# Side-chain swaps in a minibinder against a Chlamydomonadales peptidase S26 protein

The surface covered by the binder consisted of an exposed β-strand edge, a neighbouring patch of largely hydrophobic side chains, and the loops around them. It belonged to a peptidase S26 domain-containing protein from Chlamydomonadales, and the sequence used may be a single domain of that protein.

Target sequence: MSAGASWARYQQRFRDWMSAARTNTSTFLHTLSCFYVFSRYGLFVSKVTGPSMLPTFGGQGDFVIAEAVTPMWGQLKPGDVVICTRPVDPAESIIKRVVALEGEEVILYPDRESSEIRRVKVPAGHVWIQGDNLTQSLDSRQYGPVPRAMVRGRVVLQIFPKPGWVDNSIDAVRRW

Starting minibinder, 64 residues: GHKVYLKPIELKTKKAIYNGNIMMDDDGRSMVFLEVDEDLSEEEFEYLLVLMKKEIKEFWEEIQ

Folding the sequences together gives this model.
């Protein structure tokens, strides 16, 4: 074998090695970046069970991804779906929708249980939460506004059974 | 918005009567909360959505 042919084989092996090293390094860096983002944004998976959020979430068990940054450091917005510590049992969590924020006044129209309009001002550091399924939800209608510190995460998207952003609001009226 | 209104509503389909609440604020942002016992079929939900949009529009006109 000529020296030129041997040298060409070494050069090819070196280029092949460098290409593999670059690919492995790139994969490693992408993996680290994903892990960093996941850990910094406080993402977690939660299973939603029970009827309190029907029809938004099925009563048969939905899986969602939530983030902890907005409840801790940011500002919640009306319509956000949140995972909270249950007021009666701190070891348990509930999933509800934010209806009103601090400083806002909730005006409750008469229903079967009350003949009078009720007005409740949401105090500083509190939010009004409510389940999408009224009959099967124990929420701020019964126990009042909840401290924001009890909000553990804001639900971002649903994974299963119907992947997508979490949104059940009827916003069509805004375009009228 | 400064105020958030919660009003009871009733939606009737061929299959069932559904009770609920409209949430609406001063800016016209709205949501509907329903009382349901079980998952709704896709067809039933689509019809309820039409009814919900009508109720939202009527309530917005009422509070103007």
């Amino acid at each position: 074998m000529s020296a030129g042919a041997s040298w060409a084989r070494y050069q090819q092996r070196f280029r092949d090695w460098m290409s593999a090293a670059r690919t492995n390094t790139s994969t490693f860096l992408h993996t680290l970046s994903c892990f960093y983002v996941f850990s910094r944004y406080g993402l977690f998976v939660s299973k939603v069970t029970g009827p309190s959020m029907l029809p938004t979430f099925g009563g048969q068990g939905d899986f969602v991804i939530a983030e902890a940054v907005t409840p801790m450091w940011g500002q919640l917005k009306p319509g956000d779906v949140v995972i909270c510590t249950r007021p009666v049992d701190p070891a348990e969590s509930i999933i509800k929708r934010v209806v009103a924020l601090e400083g806002e006044e909730v005006i409750l129209y008469p229903d079967r249980e009350s003949s009078e309009i009720r007005r409740v001002k949401v105090p500083a550091g509190h939010v009004w939460i409510q389940g999408d399924n009224l009959t099967q939800s124990l929420d701020s209608r019964q126990y009042g506004p909840v401290p924001r510190a009890m909000v553990r995460g804001r639900v971002v998207l649903q994974i299963f059974p119907k992947p997508g952003w979490v949104d059940n609001s009827i916003d069509a009226v805004r375009r009228w | 918005g400064h105020k958030v209104y919660l009003k009871p509503i009733e939606l009737k389909t061929k299959k069932a009567i559904y009770n609920g609440n409209i949430m609406m604020d001063d800016d016209g942002r709205s949501m509907v909360f329903l009382e349901v016992d079980e998952d709704l079929s896709e067809e039933e939900f689509e019809y309820l959505l039409v009814l919900m949009k009508k109720e939202i529009k009527e309530f917005w006109e009422e509070i103007q």

All structures here were modelled, and each effect on binding was a computed judgement of the interface, never a measurement.

In the starting model, the binder's first strand paired with the target's edge, with binder Val4 and Leu6 making backbone hydrogen bonds to target Glu105, Ile107 and Tyr109. The second and third strands covered target Val99 and Leu134, while the helix reached target Pro55, Tyr109 and Val173. Each mutant was built on the running best and compared with it.

## S30L/K53Y

Predicted affinity fell with S30L/K53Y. On the binder's third strand, Leu30 only grazed target Ile170 and Asp171, as serine had, and in the helix Tyr53 lost the lysine's faint contact with target Val173. The binder shifted, and its Phe33 left target Arg97 and Leu134 for Arg174. That displacement may explain the loss, though neither swap could be singled out.

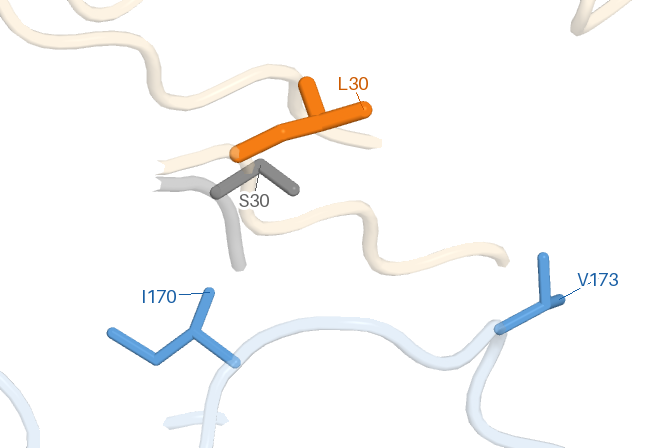
S30L near target Ile170 and Val173, with the old side chain in gray, the new one in orange and target residues in blue. Here and below, any dashes link polar atoms that lie close in one sampled model; the text follows the consensus of the predictions, so the two can differ.

## Y5I/G28Q

The Y5I/G28Q mutant was predicted to bind more weakly than the start. Binder Tyr5 had rested against target Ile107 and Tyr109, while Gly28 on the third strand had brushed target Arg174. The mutant could not be placed reliably, so its contacts were unknown. Losing either a broad aromatic face or glycine's backbone freedom could have been responsible.

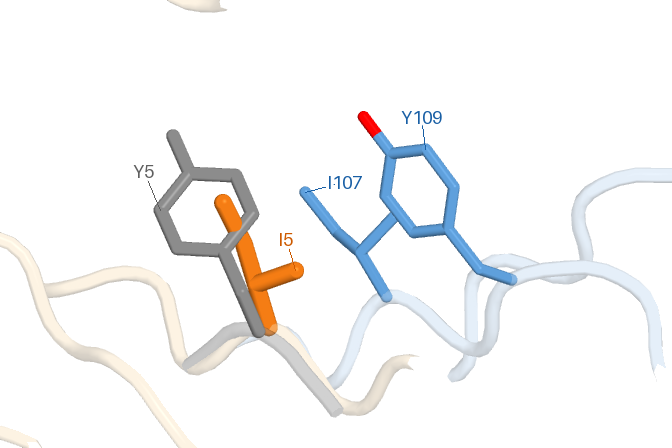
Y5I beside target Ile107 and Tyr109.

## H2R/N21H/S30A

With H2R/N21H/S30A, predicted affinity rose, and this mutant became the running best. In the binder's opening loop, His2 had offered only backbone hydrogen bonding to target Glu105. Arg2 kept that, lay against target Pro78, formed a salt bridge with Glu104 and hydrogen-bonded to the backbone of Val99. Binder His21 met target Leu134 as asparagine had, and binder Ala30 stayed peripheral.

As the pose moved, binder Val4 gained target Val99 and binder Leu6 gained target Gln130, while packing against target Arg97 was lost. A long, positive side chain reaching an acidic neighbour was a plausible source of the gain, but it was not tested alone.

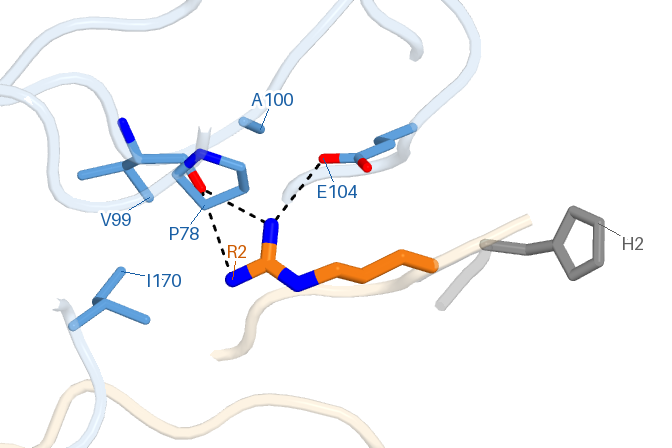
H2R with target Pro78, Val99, Ala100 and Glu104.

## G1N/P8I/V36I

G1N/P8I/V36I reduced predicted binding. Binder Pro8, on the first strand, had fitted against target Tyr109, Pro110 and Asp111, whereas Ile8 reached only Asp111. Binder Asn1 remained marginal, and Ile36 lost valine's light touch on target Trp176. Target Gln130 gained a hydrogen bond from binder His21 but lost contact with binder Leu6. Proline's compact ring may have matched the target loop better than a branched chain.

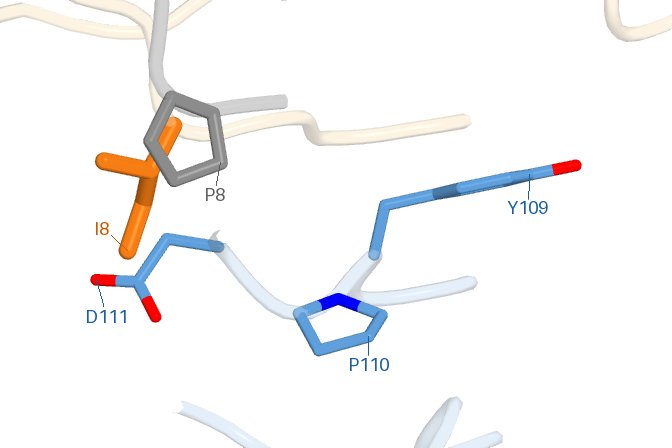
P8I next to target Tyr109, Pro110 and Asp111.

## A30T/E35Q

Predicted binding was essentially unchanged by A30T/E35Q, and the swaps were not kept. Binder Thr30 stayed at the fringe of the interface. In the loop after the third strand, Gln35 preserved glutamate's hydrogen bond to target Thr135, though not its packing, which suggested that the negative charge was dispensable.

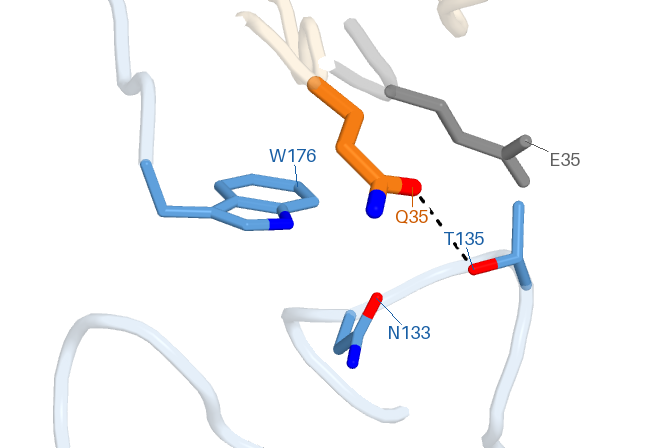
E35Q with target Asn133, Thr135 and Trp176.

## R2H/L6K

Predicted affinity fell sharply for R2H/L6K, and no dependable binding arrangement emerged. Binder Leu6 had nestled against target Val106, Leu108 and Gln130 in the paired strand region, so lysine would bring a charge into a largely nonpolar site. Reverting Arg2 also removed the side chain that had bridged to target Glu104. Since the starting design had tolerated His2, Lys6 was the likelier cause.

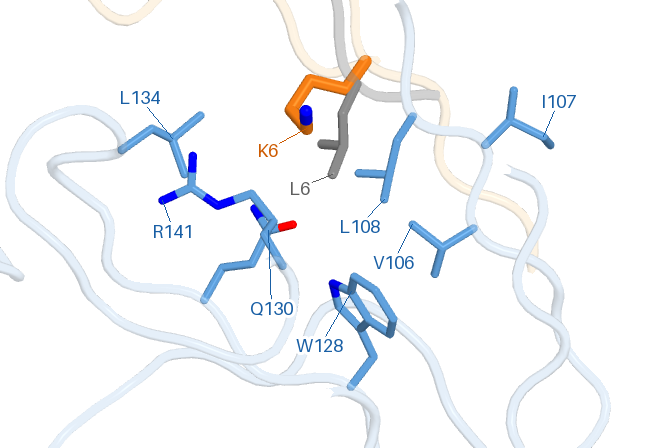
L6K laid onto the earlier design's pose, among target Val106, Leu108 and Gln130.

## H21Y/A30V/F59Y

The H21Y/A30V/F59Y swaps lowered predicted affinity. Binder Tyr21 still met target Leu134, Tyr59 on the binder's helix still met target Tyr109, and binder Val30 only skimmed the target stretch from Ile170 to Val173. An unfavorable approach between binder Lys3 and target Arg119 even disappeared. The contacts did not explain this result.

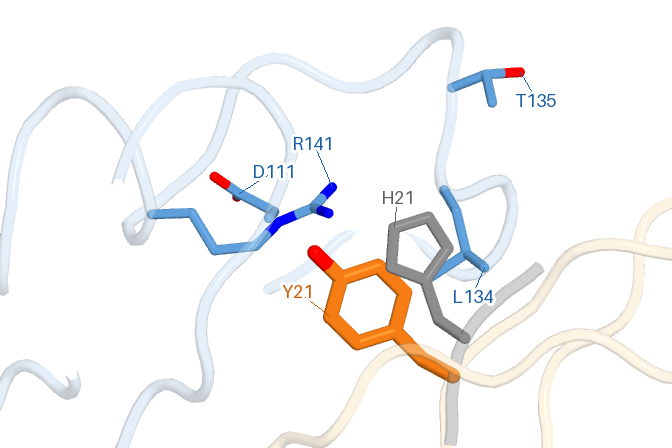
H21Y near target Asp111, Leu134, Thr135 and Arg141.

## L6K/M31L/E62K

L6K/M31L/E62K was predicted to bind far more weakly, and its position on the target was uncertain. Before the swaps, binder Met31 had leaned on target Arg174, and Glu62 in the helix had scarcely reached target Tyr109. Arg2 was present this time, so a second large loss with Lys6 strengthened the case against a charge beside target Val106 and Leu108, without isolating it.

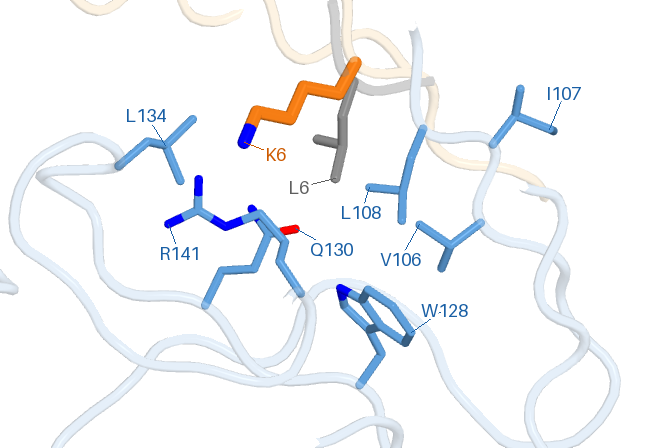
L6K superimposed on the earlier design's pose, with target Val106, Ile107, Leu108 and Gln130.

## V4W/L6F

Predicted binding was reduced with V4W/L6F. Binder Trp4 extended beyond valine's partner, target Val99, to Pro78, Ala100, Glu104 and Ile170, and hydrogen-bonded to Glu104. Binder Phe6 added target Val99 to leucine's contacts. The strands stayed paired, but the pose shifted and binder Arg2 lost its hold on target Pro78, the Val99 backbone and the Glu104 charge. The larger rings apparently gained their contacts at a neighbour's expense.

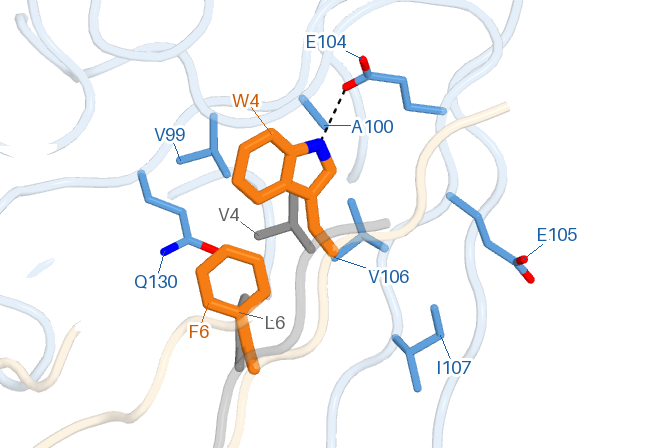
V4W and L6F against target Val99, Ala100, Glu104, Val106 and Gln130.

## V4I/L6F/M31L

For V4I/L6F/M31L, predicted affinity fell. Binder Ile4 and Phe6 kept the partners of the residues they replaced, while position 31 moved from target Arg174 to Arg175 and Trp176. In the altered pose, binder Ala30 gained backbone bonding to target Trp176, but binder Tyr5 and Met23 lost their packing with target Tyr109 and Val99, respectively, and the hydrogen bond to target Thr135 broke. Both Phe6 mutants had shifted and fared worse, hinting that the ring was too bulky.

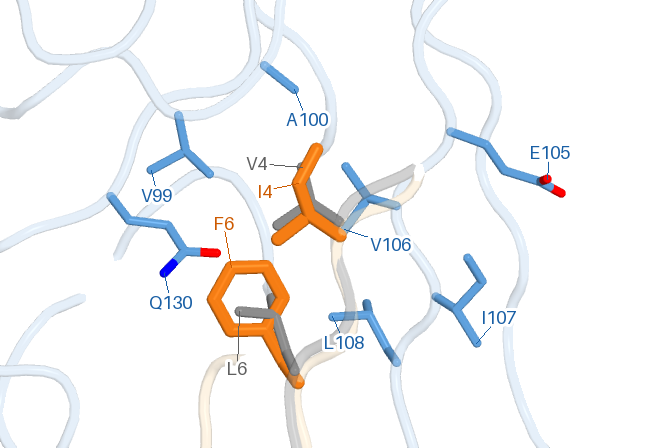
L6F and V4I with target Val99, Ala100, Val106, Leu108 and Gln130.

## P8F/M31F/E62V

P8F/M31F/E62V brought a large drop in predicted affinity and left no trustworthy pose. The swaps replaced the binder's proline at target Tyr109 to Asp111, its flexible methionine at target Arg174 and a peripheral helix glutamate. Either rigid ring might have fitted poorly, and valine generally suits helices less well. As with P8I, a loss accompanied the removal of Pro8.

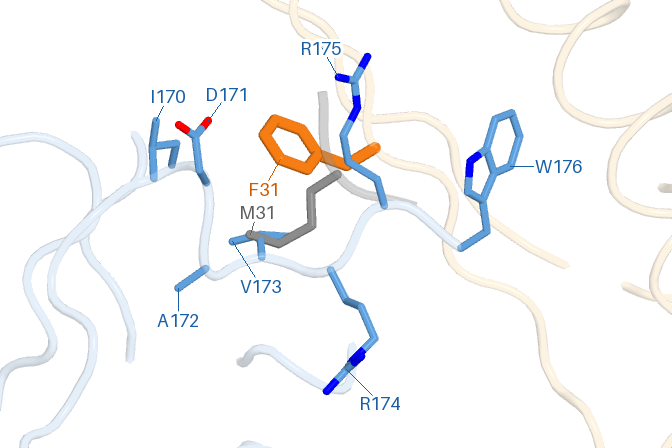
M31F alongside the target stretch from Ile170 to Trp176.

## L6V/L34V/E35S

The L6V/L34V/E35S mutant was predicted to bind more tightly and became the running best. Binder Val6 gave up target Val106 but retained Leu108, Gln130 and the backbone pairing. Binder Ser35 hydrogen-bonded to target Asn133, where glutamate had used Thr135, and binder Val34 remained marginal.

The pose adjusted so that binder His21 lay against target Asp132 and bonded to its backbone, and binder Met31 regained target Arg97. Smaller side chains may have let the sheet settle more favorably, although their separate contributions were unknown.

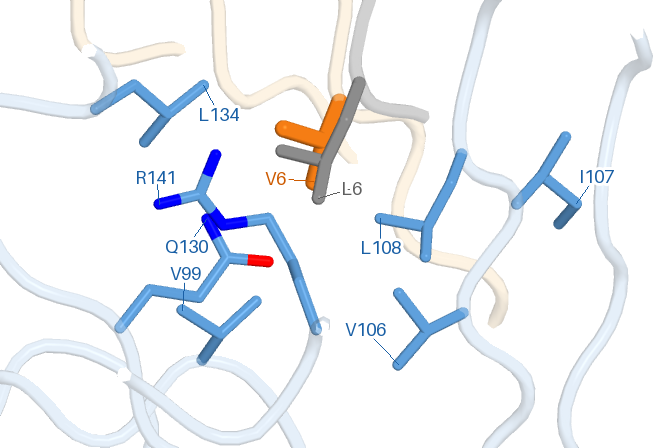
L6V among target Val99, Val106, Leu108 and Gln130.

## V4I/F59L

Predicted binding was improved by V4I/F59L, and both swaps were carried forward. Binder Ile4 kept the strand pairing and reached target Pro78 and Ala100 as well as Val99, plausibly filling that nonpolar patch better. Binder Leu59 stayed against target Tyr109, now joined by binder Glu62. Binder Met23 gained target Pro78, while binder Arg2 lost both that residue and its bond to target Val99. The bond from binder Ser35 to target Asn133 also lapsed. The earlier loss with Ile4 may therefore have reflected its companion swaps or its background.

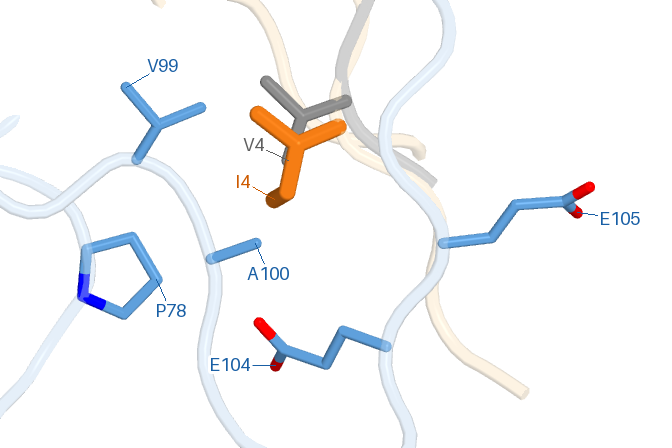
V4I beside target Pro78, Val99 and Ala100.

## Y5I/K7A/R29Y

With Y5I/K7A/R29Y, predicted affinity fell steeply, and the complex could not be modelled with confidence. Binder Tyr5 and Lys7 had together covered target Ile107 and Tyr109, and Arg29 on the third strand had lain against target Ile170. Trimming the first-strand side chains probably uncovered part of that surface. Both Y5I mutants lacked a reliable pose, though each carried other swaps.

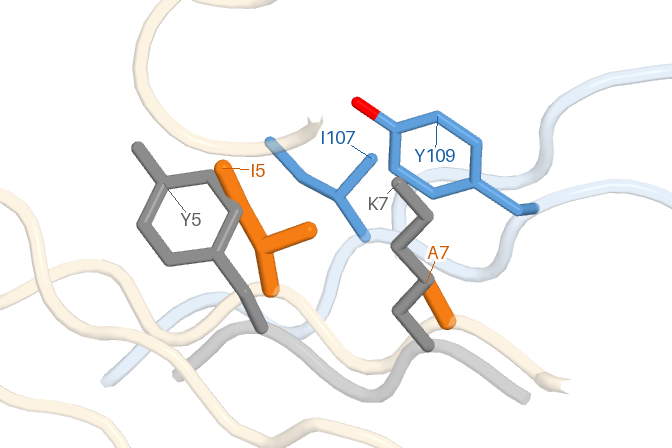
Y5I and K7A with target Ile107 and Tyr109.

## V36T/L59F

V36T/L59F raised predicted affinity and gave a new running best. Binder Val36 had lacked a steady partner, while Thr36 lightly touched target Leu54 and Pro55. The restored Phe59 met target Tyr109 as leucine had, although binder Glu62 lost that contact. Binder Ser35 recovered its hydrogen bond to target Asn133. Aromatic packing or a more polar loop residue could have helped, and the result cast doubt on Leu59 as the source of the preceding gain.

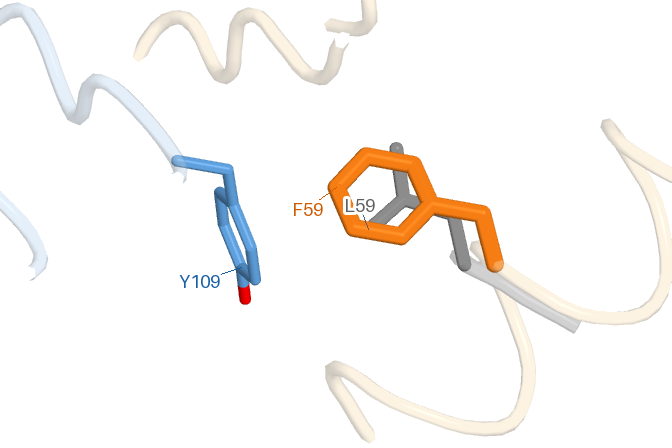
L59F against target Tyr109.

## R2H/V6N/V34L

Predicted binding was greatly reduced by R2H/V6N/V34L, with no credible placement of the binder. Binder Arg2 had by now formed a salt bridge with target Asp171, Val6 had sat against target Leu108, and Val34 had just reached target Pro55. His2 and Leu34 had both been tolerated in the start, so suspicion fell mainly on Asn6, a polar residue less suited to strands and to nonpolar packing.

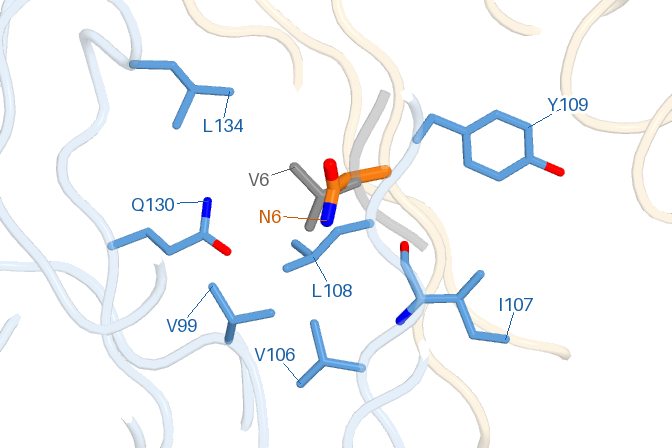
V6N laid onto the earlier design's pose, near target Val106, Leu108 and Gln130.

## The final design

The V36T/L59F mutant was the overall best and was predicted to bind far more tightly than the start. Its accumulated swaps were H2R/V4I/L6V/N21H/S30A/L34V/E35S/V36T.

Final sequence: GRKIYVKPIELKTKKAIYNGHIMMDDDGRAMVFVSTDEDLSEEEFEYLLVLMKKEIKEFWEEIQ

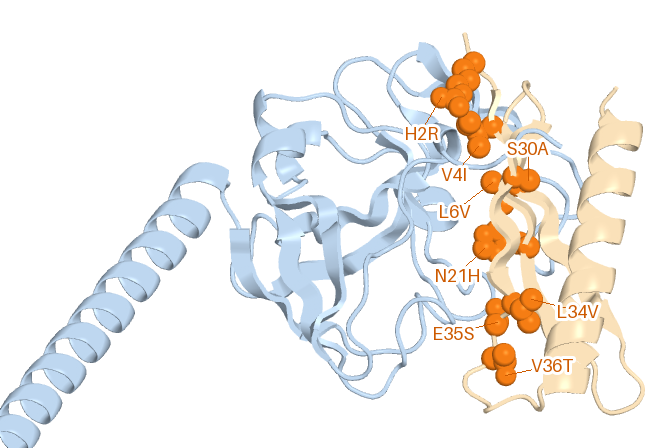
The whole final complex, with the target in pale blue, the binder in pale orange and side chains that differ from the start as orange spheres.

## What this target wants from a binder

The predictions favored a binder strand paired with target Glu105, Ile107 and Tyr109 and carrying modest hydrophobic side chains: isoleucine at position 4 for target Pro78, Val99 and Ala100, and valine at position 6 for target Leu108. They also favored keeping binder Tyr5, Lys7, Pro8 and Phe59 around the target stretch from Ile107 to Asp111.

Around this core, the preferred binder had Arg2 near target Glu104 and Asp171, His21 bonding to the backbone of target Asp132, and a small polar Ser35 at target Asn133. Binder Met23, Met31 and Phe33 supplied further packing, while binder Arg29, Lys53 and Ile56 met the target's C-terminal stretch.

The predictions disfavored mutants with charged, polar or aromatic residues at binder position 6, tryptophan at position 4, or replacements for Tyr5 and Pro8. Because every mutant combined swaps, these preferences remained inferences, best supported where several mutants agreed.